Student: The target is the bacterial ribonuclease VapC: MIVDSSAMVAMLWKEPEAAPFLSAIIAAGGGLISAGNYLEASIVIDKQRDPAISAGLDNLLAELEIDIAPVTATQARLARQAYRDFGRGSGHPAKLNYGDCFAYALAVERGEPLLYKGDDFAHAGLARVVA

The starting nanobody is: DVQLVESGGGVVQPGGSLRLSCVASGYTSGIIIIGWYRQAPGKEREKVAHIAIGVGPVYADSAKGRFTISRDESKNTVYLQMNSLRPEDTAAYYCRAFSYATLRPYWGQGTLVTVSS

The two are predicted to dock like this:
Amino acid sequence: MIVDSSAMVAMLWKEPEAAPFLSAIIAAGGGLISAGNYLEASIVIDKQRDPAISAGLDNLLAELEIDIAPVTATQARLARQAYRDFGRGSGHPAKLNYGDCFAYALAVERGEPLLYKGDDFAHAGLARVVA
Amino acid sequence: DVQLVESGGGVVQPGGSLRLSCVASGYTSGIIIIGWYRQAPGKEREKVAHIAIGVGPVYADSAKGRFTISRDESKNTVYLQMNSLRPEDTAAYYCRAFSYATLRPYWGQGTLVTVSS
């Protein structure tokens, strides 16, 4: 499965969605996060200036066996097309942002379902991890 | 914080059995994964088995069919039943837990298992 930054942040901040996300990743035996989404999540978490929470990101990734996938040129081309089709100003209800495009591209390239919070990708035609 | 105390190690002949226990104390309600690792002399520490909340037992290939992990939640205790023991099972066995409350792993001090003829 592919893990979006929204799911990662939800788990780190112990939001209501965290428990089903944890269970889904553990049952799958791990997953992938795009390097773009890893940085996105780390910026959000590290703003707290709390070394324990900052270490918690990497500890949780390791424990859940979530690998950081590199962003490739192929993924960048897929992400560019996703933003044209679903981004802000496209007229499409999905309204993907910059960070969403990394998760989208990795999911499409790998042919794997995406784990995310809320409705960020609901209209983008991706398979969703049932959590 | 979480504290883990192992017991049940000892010396046993090949083909014998041992049951290891790991008692968890402190803030244990946050533990989402708990299990057993082992380290033989001169080797890296390796996973033997674990239990994850909502998923159940997972075994390393070396443990499948011979070892059984179980949990008694009322006692905050995790067991490793080791049957058909072999000399290559000789190692220090460590309990490990990951707490979602602290986002940290915790280790016990280990219990020694020696399988020799």
């Amino acid at each position: 499965m592919i893990v979006d930054s929204s799911a990662m942040v939800a788990m780190l901040w112990k939001e209501p969605e965290a428990a089903p996300f944890l269970s889904a990743i553990i049952a799958a035996g791990g997953g992938l996060i795009s390097a773009g989404n890893y940085l996105e999540a780390s910026i959000v978490i590290d703003k707290q200036r709390d070394p324990a929470i900052s270490a918690g990101l990497d500890n949780l990734l390791a424990e859940l066996e979530i690998d950081i996938a590199p962003v490739t040129a192929t993924q960048a081309r897929l992400a560019r097309q996703a933003y044209r089709d679903f981004g802000r100003g496209s007229g499409h209800p999905a309204k993907l942002n910059y960070g969403d495009c990394f998760a989208y591209a990795l999911a499409v390239e790998r042919g794997e379902p995406l784990l995310y919070k809320g409705d960020d990708f609901a209209h983008a035609g991706l398979a969703r991890v049932v959590a | 914080d979480v504290q883990l105390v192992e017991s049940g190690g000892g010396v046993v002949q090949p083909g014998g059995s041992l049951r290891l226990s790991c008692v968890a104390s402190g803030y244990t309600s946050g533990i989402i994964i708990i299990g057993w690792y082992r380290q033989a002399p001169g080797k890296e520490r390796e996973k033997v088995a674990h239990i994850a909340i909502g998923v159940g037992p997972v075994y390393a290939d070396s443990a499948k069919g011979r070892f059984t992990i179980s949990r008694d939640e009322s006692k905050n205790t995790v067991y490793l039943q080791m049957n058909s023991l072999r000399p290559e099972d000789t190692a220090a066995y460590y309990c490990r837990a990951f707490s979602y409350a602290t986002l940290r792993p915790y280790w016990g001090q280990g219990t020694l298992v020696t399988v020799s003829s």

Tutor: Every structure and binding verdict here is predicted from a modelled interface, not measured.

Student: Does the nanobody's L103Y variant, in CDR3, bind more tightly than the starting baseline?

Tutor: No, less tightly, by prediction. Leu103 rests against the target's Gly56 and Leu60, and its backbone hydrogen-bonds to Asn59. Tyrosine gives up Leu60, reaches target Leu12 and Lys14, and hydrogen-bonds to the Leu12 backbone. Binder Lys47 also gains a salt bridge to target Glu65, but these additions apparently don't make up for a poorer fit.

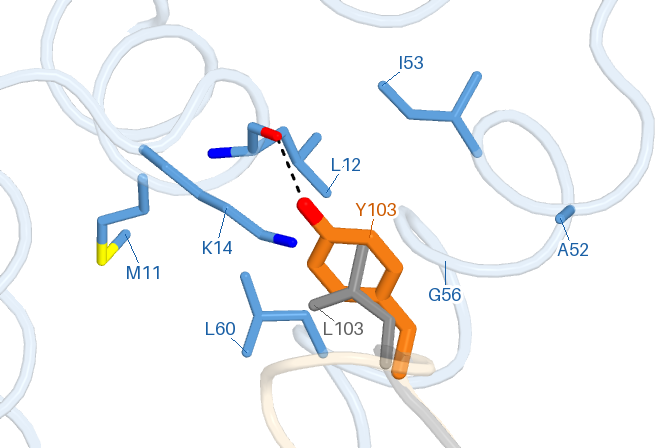
L103Y, with the old side chain gray, the new one orange and target residues blue, including Leu12, Lys14, Gly56 and Leu60. The close-ups each come from a single predicted structure, whose polar contacts are dashed; the text counts only contacts that most of the models share.

Student: A colleague and I disagree on whether F98H, in CDR3, binds more poorly. Your opinion?

Tutor: It is predicted to bind far more poorly. Phe98 lies against the target's Asn59, Leu60 and Glu63, whereas the histidine variant cannot be placed reliably. A smaller, more polar ring probably suits this patch badly.

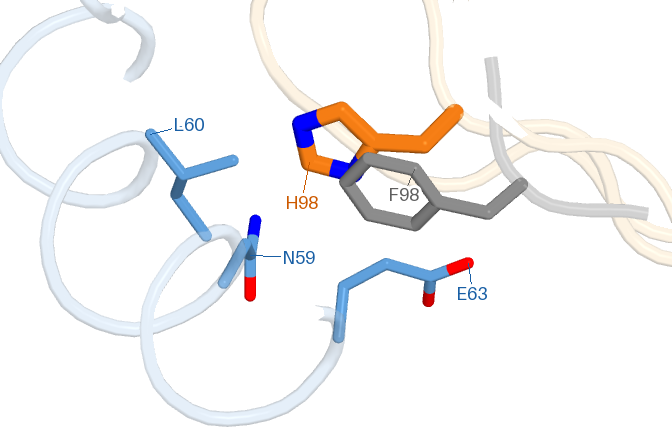
F98H, with target Asn59, Leu60 and Glu63.

Student: Would you call Y100M, in CDR3, better, worse or a tie?

Tutor: Better in the predictions, so it becomes the baseline. Tyr100 touches the target's Met11, Lys14 and Leu22 and hydrogen-bonds to the Met11 backbone. Methionine instead bonds through its own backbone to target Lys14 and nestles against Leu22 and Leu60, which may favor its flexible, nonpolar chain. Binder Ala52 also meets target Ile26, while binder Leu103 trades target Leu60 for Leu12.

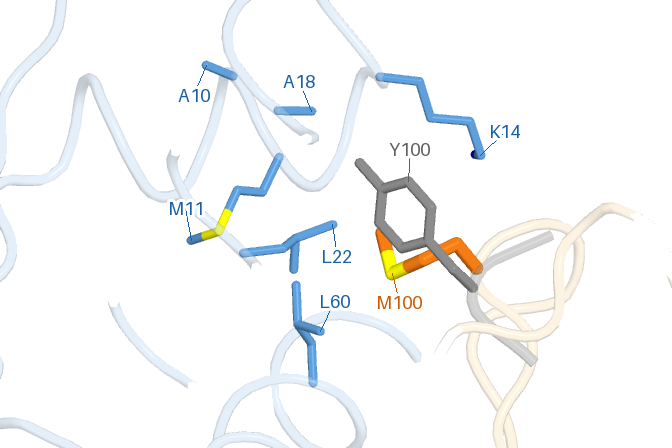
Y100M, with target Met11, Lys14, Leu22 and Leu60.

Student: Does the CDR3 mutation R96L weaken or strengthen binding?

Tutor: It greatly weakens predicted binding. Arg96 forms a salt bridge with target Glu63, which the uncharged leucine only grazes. Binder Met100 also loses contact with target Leu60.

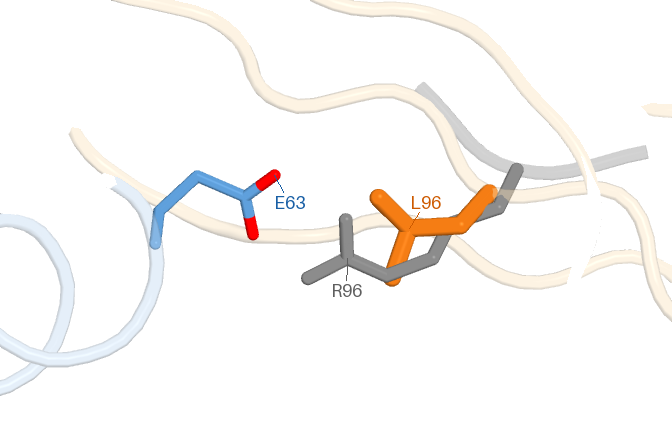
R96L, with target Glu63.

Student: Does L103V bind more tightly than the baseline?

Tutor: Yes, more tightly as modelled, and it is carried forward. Valine drops leucine's contact with target Leu12 but keeps Gly56 and the backbone hydrogen bond to Asn59. A compact side chain may sit more comfortably against the target helix there.

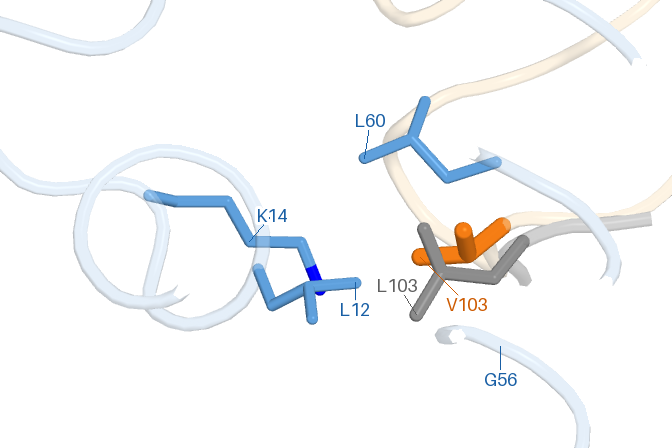
L103V, with target Leu12, Lys14, Gly56 and Leu60.

Student: My colleague asks how M100L compares with the baseline. What do you think?

Tutor: It is expected to bind more poorly. Leucine keeps the backbone bond to target Lys14 and leans on that residue, but loses Leu22 and Leu60. Its shorter, branched chain seems to lack methionine's reach, and a new backbone hydrogen bond from binder Ile53 to target Ser23 doesn't compensate.

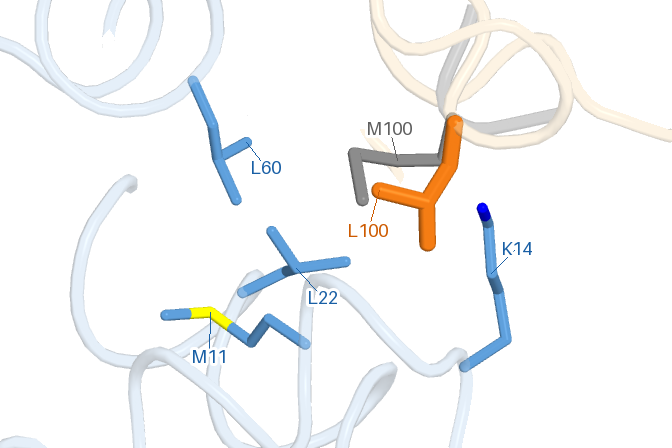
M100L, with target Lys14, Leu22 and Leu60.

Student: And M100F: better, worse or a tie?

Tutor: Worse, as computed. The ring keeps target Leu22 and Leu60 and also presses against Met11, Lys14 and Ala18. However, the backbone bond to Lys14 goes, and binder Ile33 parts from target Ile26. Accommodating a rigid ring may shift the binder.

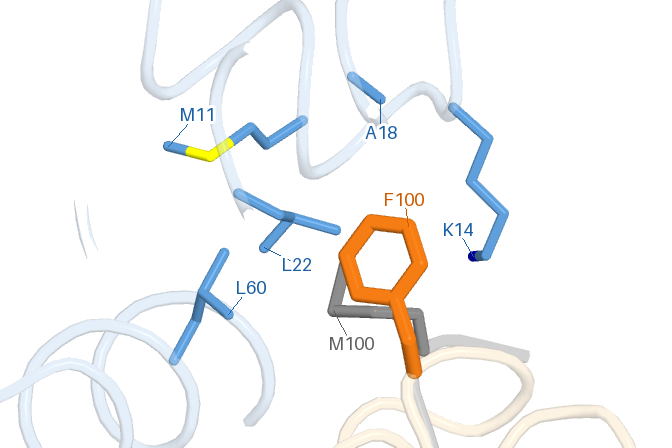
M100F, with target Met11, Lys14, Ala18, Leu22 and Leu60.

Student: Does F98K weaken or strengthen binding?

Tutor: It weakens predicted binding sharply. No trustworthy binding arrangement emerges, so lysine's contacts are unknown. A charged, flexible chain is presumably a poor substitute for the flat ring over target Asn59, Leu60 and Glu63, even with that glutamate nearby.

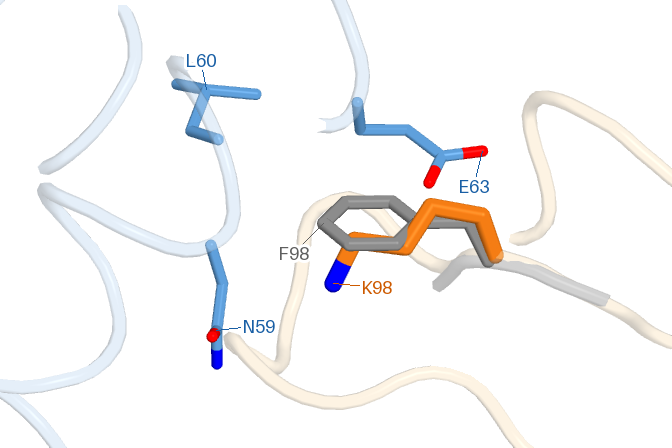
F98K laid onto the baseline's pose, with target Asn59, Leu60 and Glu63.

Student: Does V55I, in CDR2, bind more tightly?

Tutor: No, about as tightly by prediction, so Val55 stays. Valine touches the target's Ile26 and Ala27, and isoleucine only Ile26. The extra carbon brings no evident benefit.

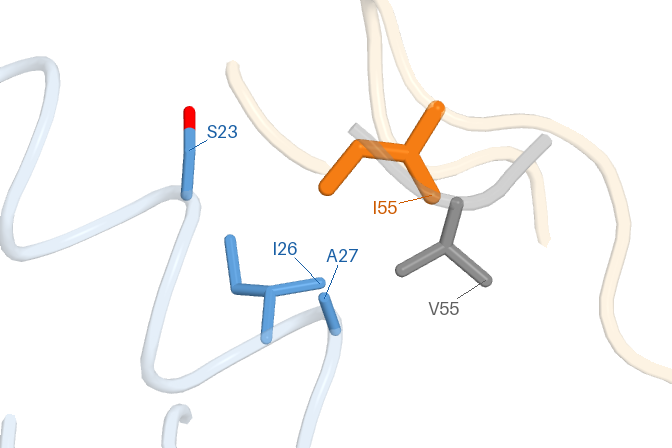
V55I, with target Ser23, Ile26 and Ala27.

Student: What should I tell a colleague who wonders how V103A fares?

Tutor: That it is predicted to bind more poorly. Like valine, alanine touches target Gly56 and keeps the backbone bond to Asn59, but binder Met100 loses its bond to target Lys14. Valine's extra bulk may help hold the loop in position.

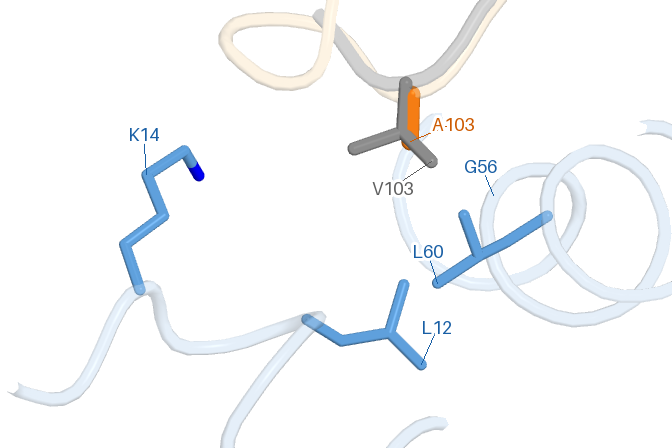
V103A, with target Leu12, Lys14, Gly56 and Leu60.

Student: Is I33V, in CDR1, better, worse or a tie?

Tutor: A predicted tie, and Ile33 stays. Isoleucine contacts the target's Ile26 and Glu63, while valine merely brushes Glu63. That suggests these contacts contribute little.

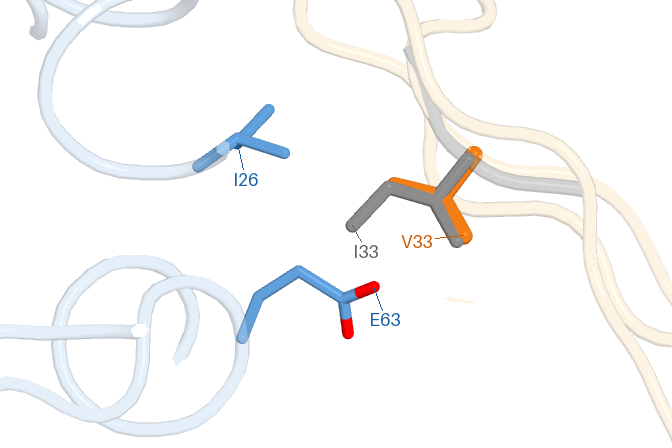
I33V, with target Ile26 and Glu63.

Student: Does R96S weaken or strengthen binding?

Tutor: Neither; modelled binding is about steady, and Arg96 stays. Serine makes no lasting target contact. As with leucine, the salt bridge to target Glu63 disappears and binder Met100 leaves target Leu60, so those losses alone can't explain leucine's result. Here binder Lys47 gains a salt bridge to target Glu65, which may compensate.

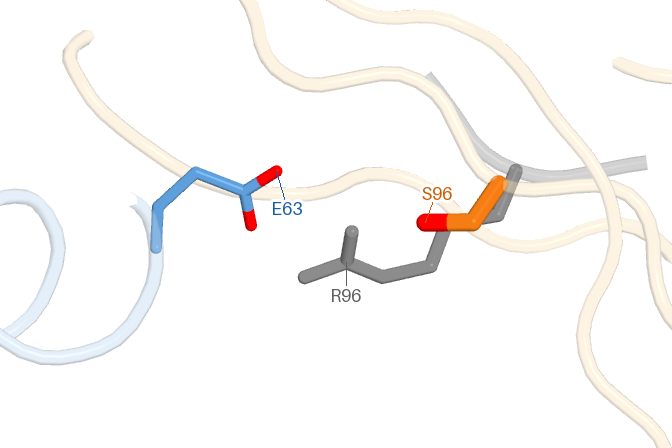
R96S, with target Glu63.

Student: Does P57T, in CDR2, bind more tightly than the baseline?

Tutor: Yes, it is predicted to, and it becomes the baseline. Neither proline nor threonine keeps in touch with the target, though binder Val55 gains a contact with target Ser23. Removing proline's backbone constraint might let the loop settle differently, but the contacts don't establish a cause.

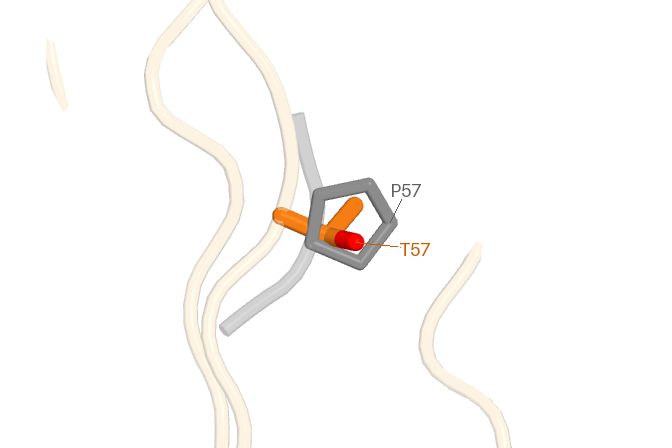
P57T, with no target residue close enough to be drawn.

Student: My colleague and I are debating F98L. How do you see it?

Tutor: Its computed binding is far poorer. The variant has no dependable placement to compare with phenylalanine's hold on target Asn59, Leu60 and Glu63. Being hydrophobic is apparently not enough here.

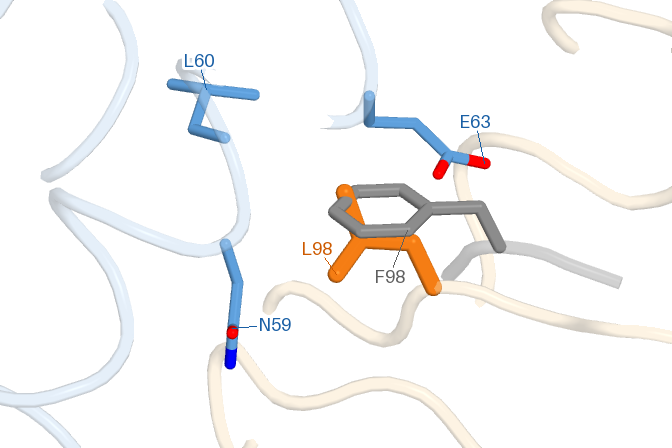
F98L, with target Asn59, Leu60 and Glu63.

Student: How would you tag F98W: better, worse or a tie?

Tutor: Worse, by a large predicted margin. Tryptophan keeps target Leu60 and Glu63 but loses Asn59. Binder Ile32 gains target Leu22, while binder Met100 loses its bond to target Lys14. The larger ring may displace CDR3.

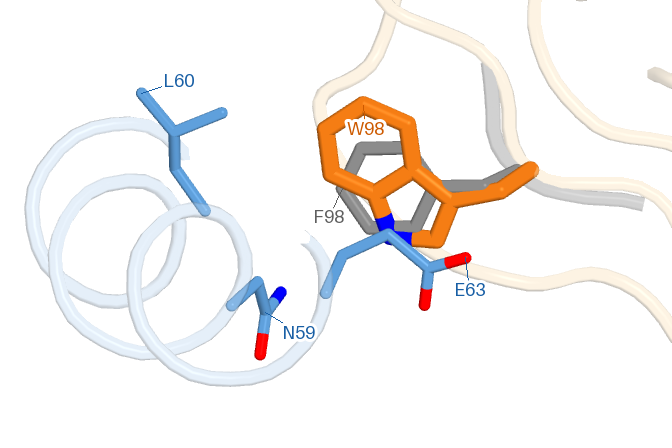
F98W, with target Asn59, Leu60 and Glu63.

Student: Does V103F weaken or strengthen binding?

Tutor: It weakens modelled binding. Phenylalanine retains valine's contacts with target Gly56 and Asn59 and adds Leu12 and Lys14, while binder Ala101 gains a backbone hydrogen bond to that lysine. These gains don't explain the decline, though tyrosine's result also suggests that a ring is too bulky here.

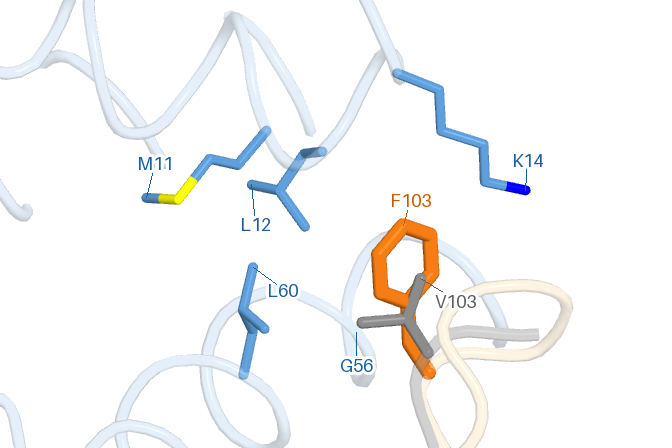
V103F, with target Leu12, Lys14, Gly56 and Leu60.

Student: Which design comes out best overall?

Tutor: The one carrying Y100M, L103V and P57T. It is predicted to bind far better than the start, with a confidently modelled interface: DVQLVESGGGVVQPGGSLRLSCVASGYTSGIIIIGWYRQAPGKEREKVAHIAIGVGTVYADSAKGRFTISRDESKNTVYLQMNSLRPEDTAAYYCRAFSMATVRPYWGQGTLVTVSS

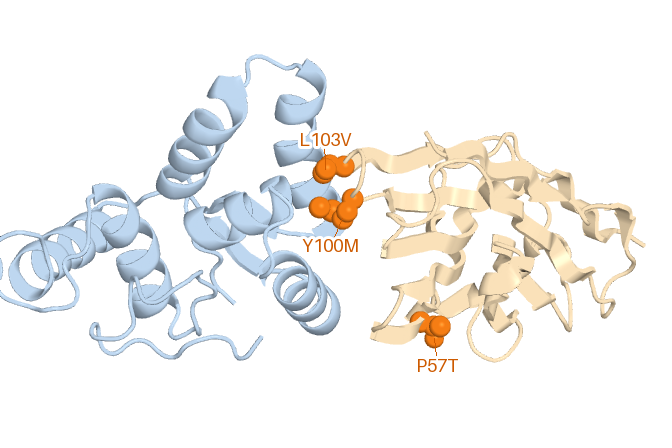
The final complex, with the target pale blue, the binder pale orange and the side chains that differ from the start as orange spheres.

Student: So what does this target want from a binder?

Tutor: The predictions favor a CDR3 whose nonpolar side chains fit the target's helices in size and shape. Binder position 98 wants phenylalanine against target Asn59, Leu60 and Glu63; histidine, lysine, leucine and tryptophan all fare far worse. At binder position 100, methionine beats tyrosine, leucine and phenylalanine, and it alone combines contact with target Leu22 and Leu60 with the backbone bond to Lys14. Binder position 103 favors valine beside target Gly56, with alanine seemingly too small and leucine or rings too large.

Elsewhere on the binder, the predictions prefer threonine to proline at 57 and accept valine or isoleucine at 33 and 55. Position 96 takes arginine or serine, but not leucine. They argue against adding bulk just to collect contacts, and for preserving the backbone bond between binder Met100 and target Lys14.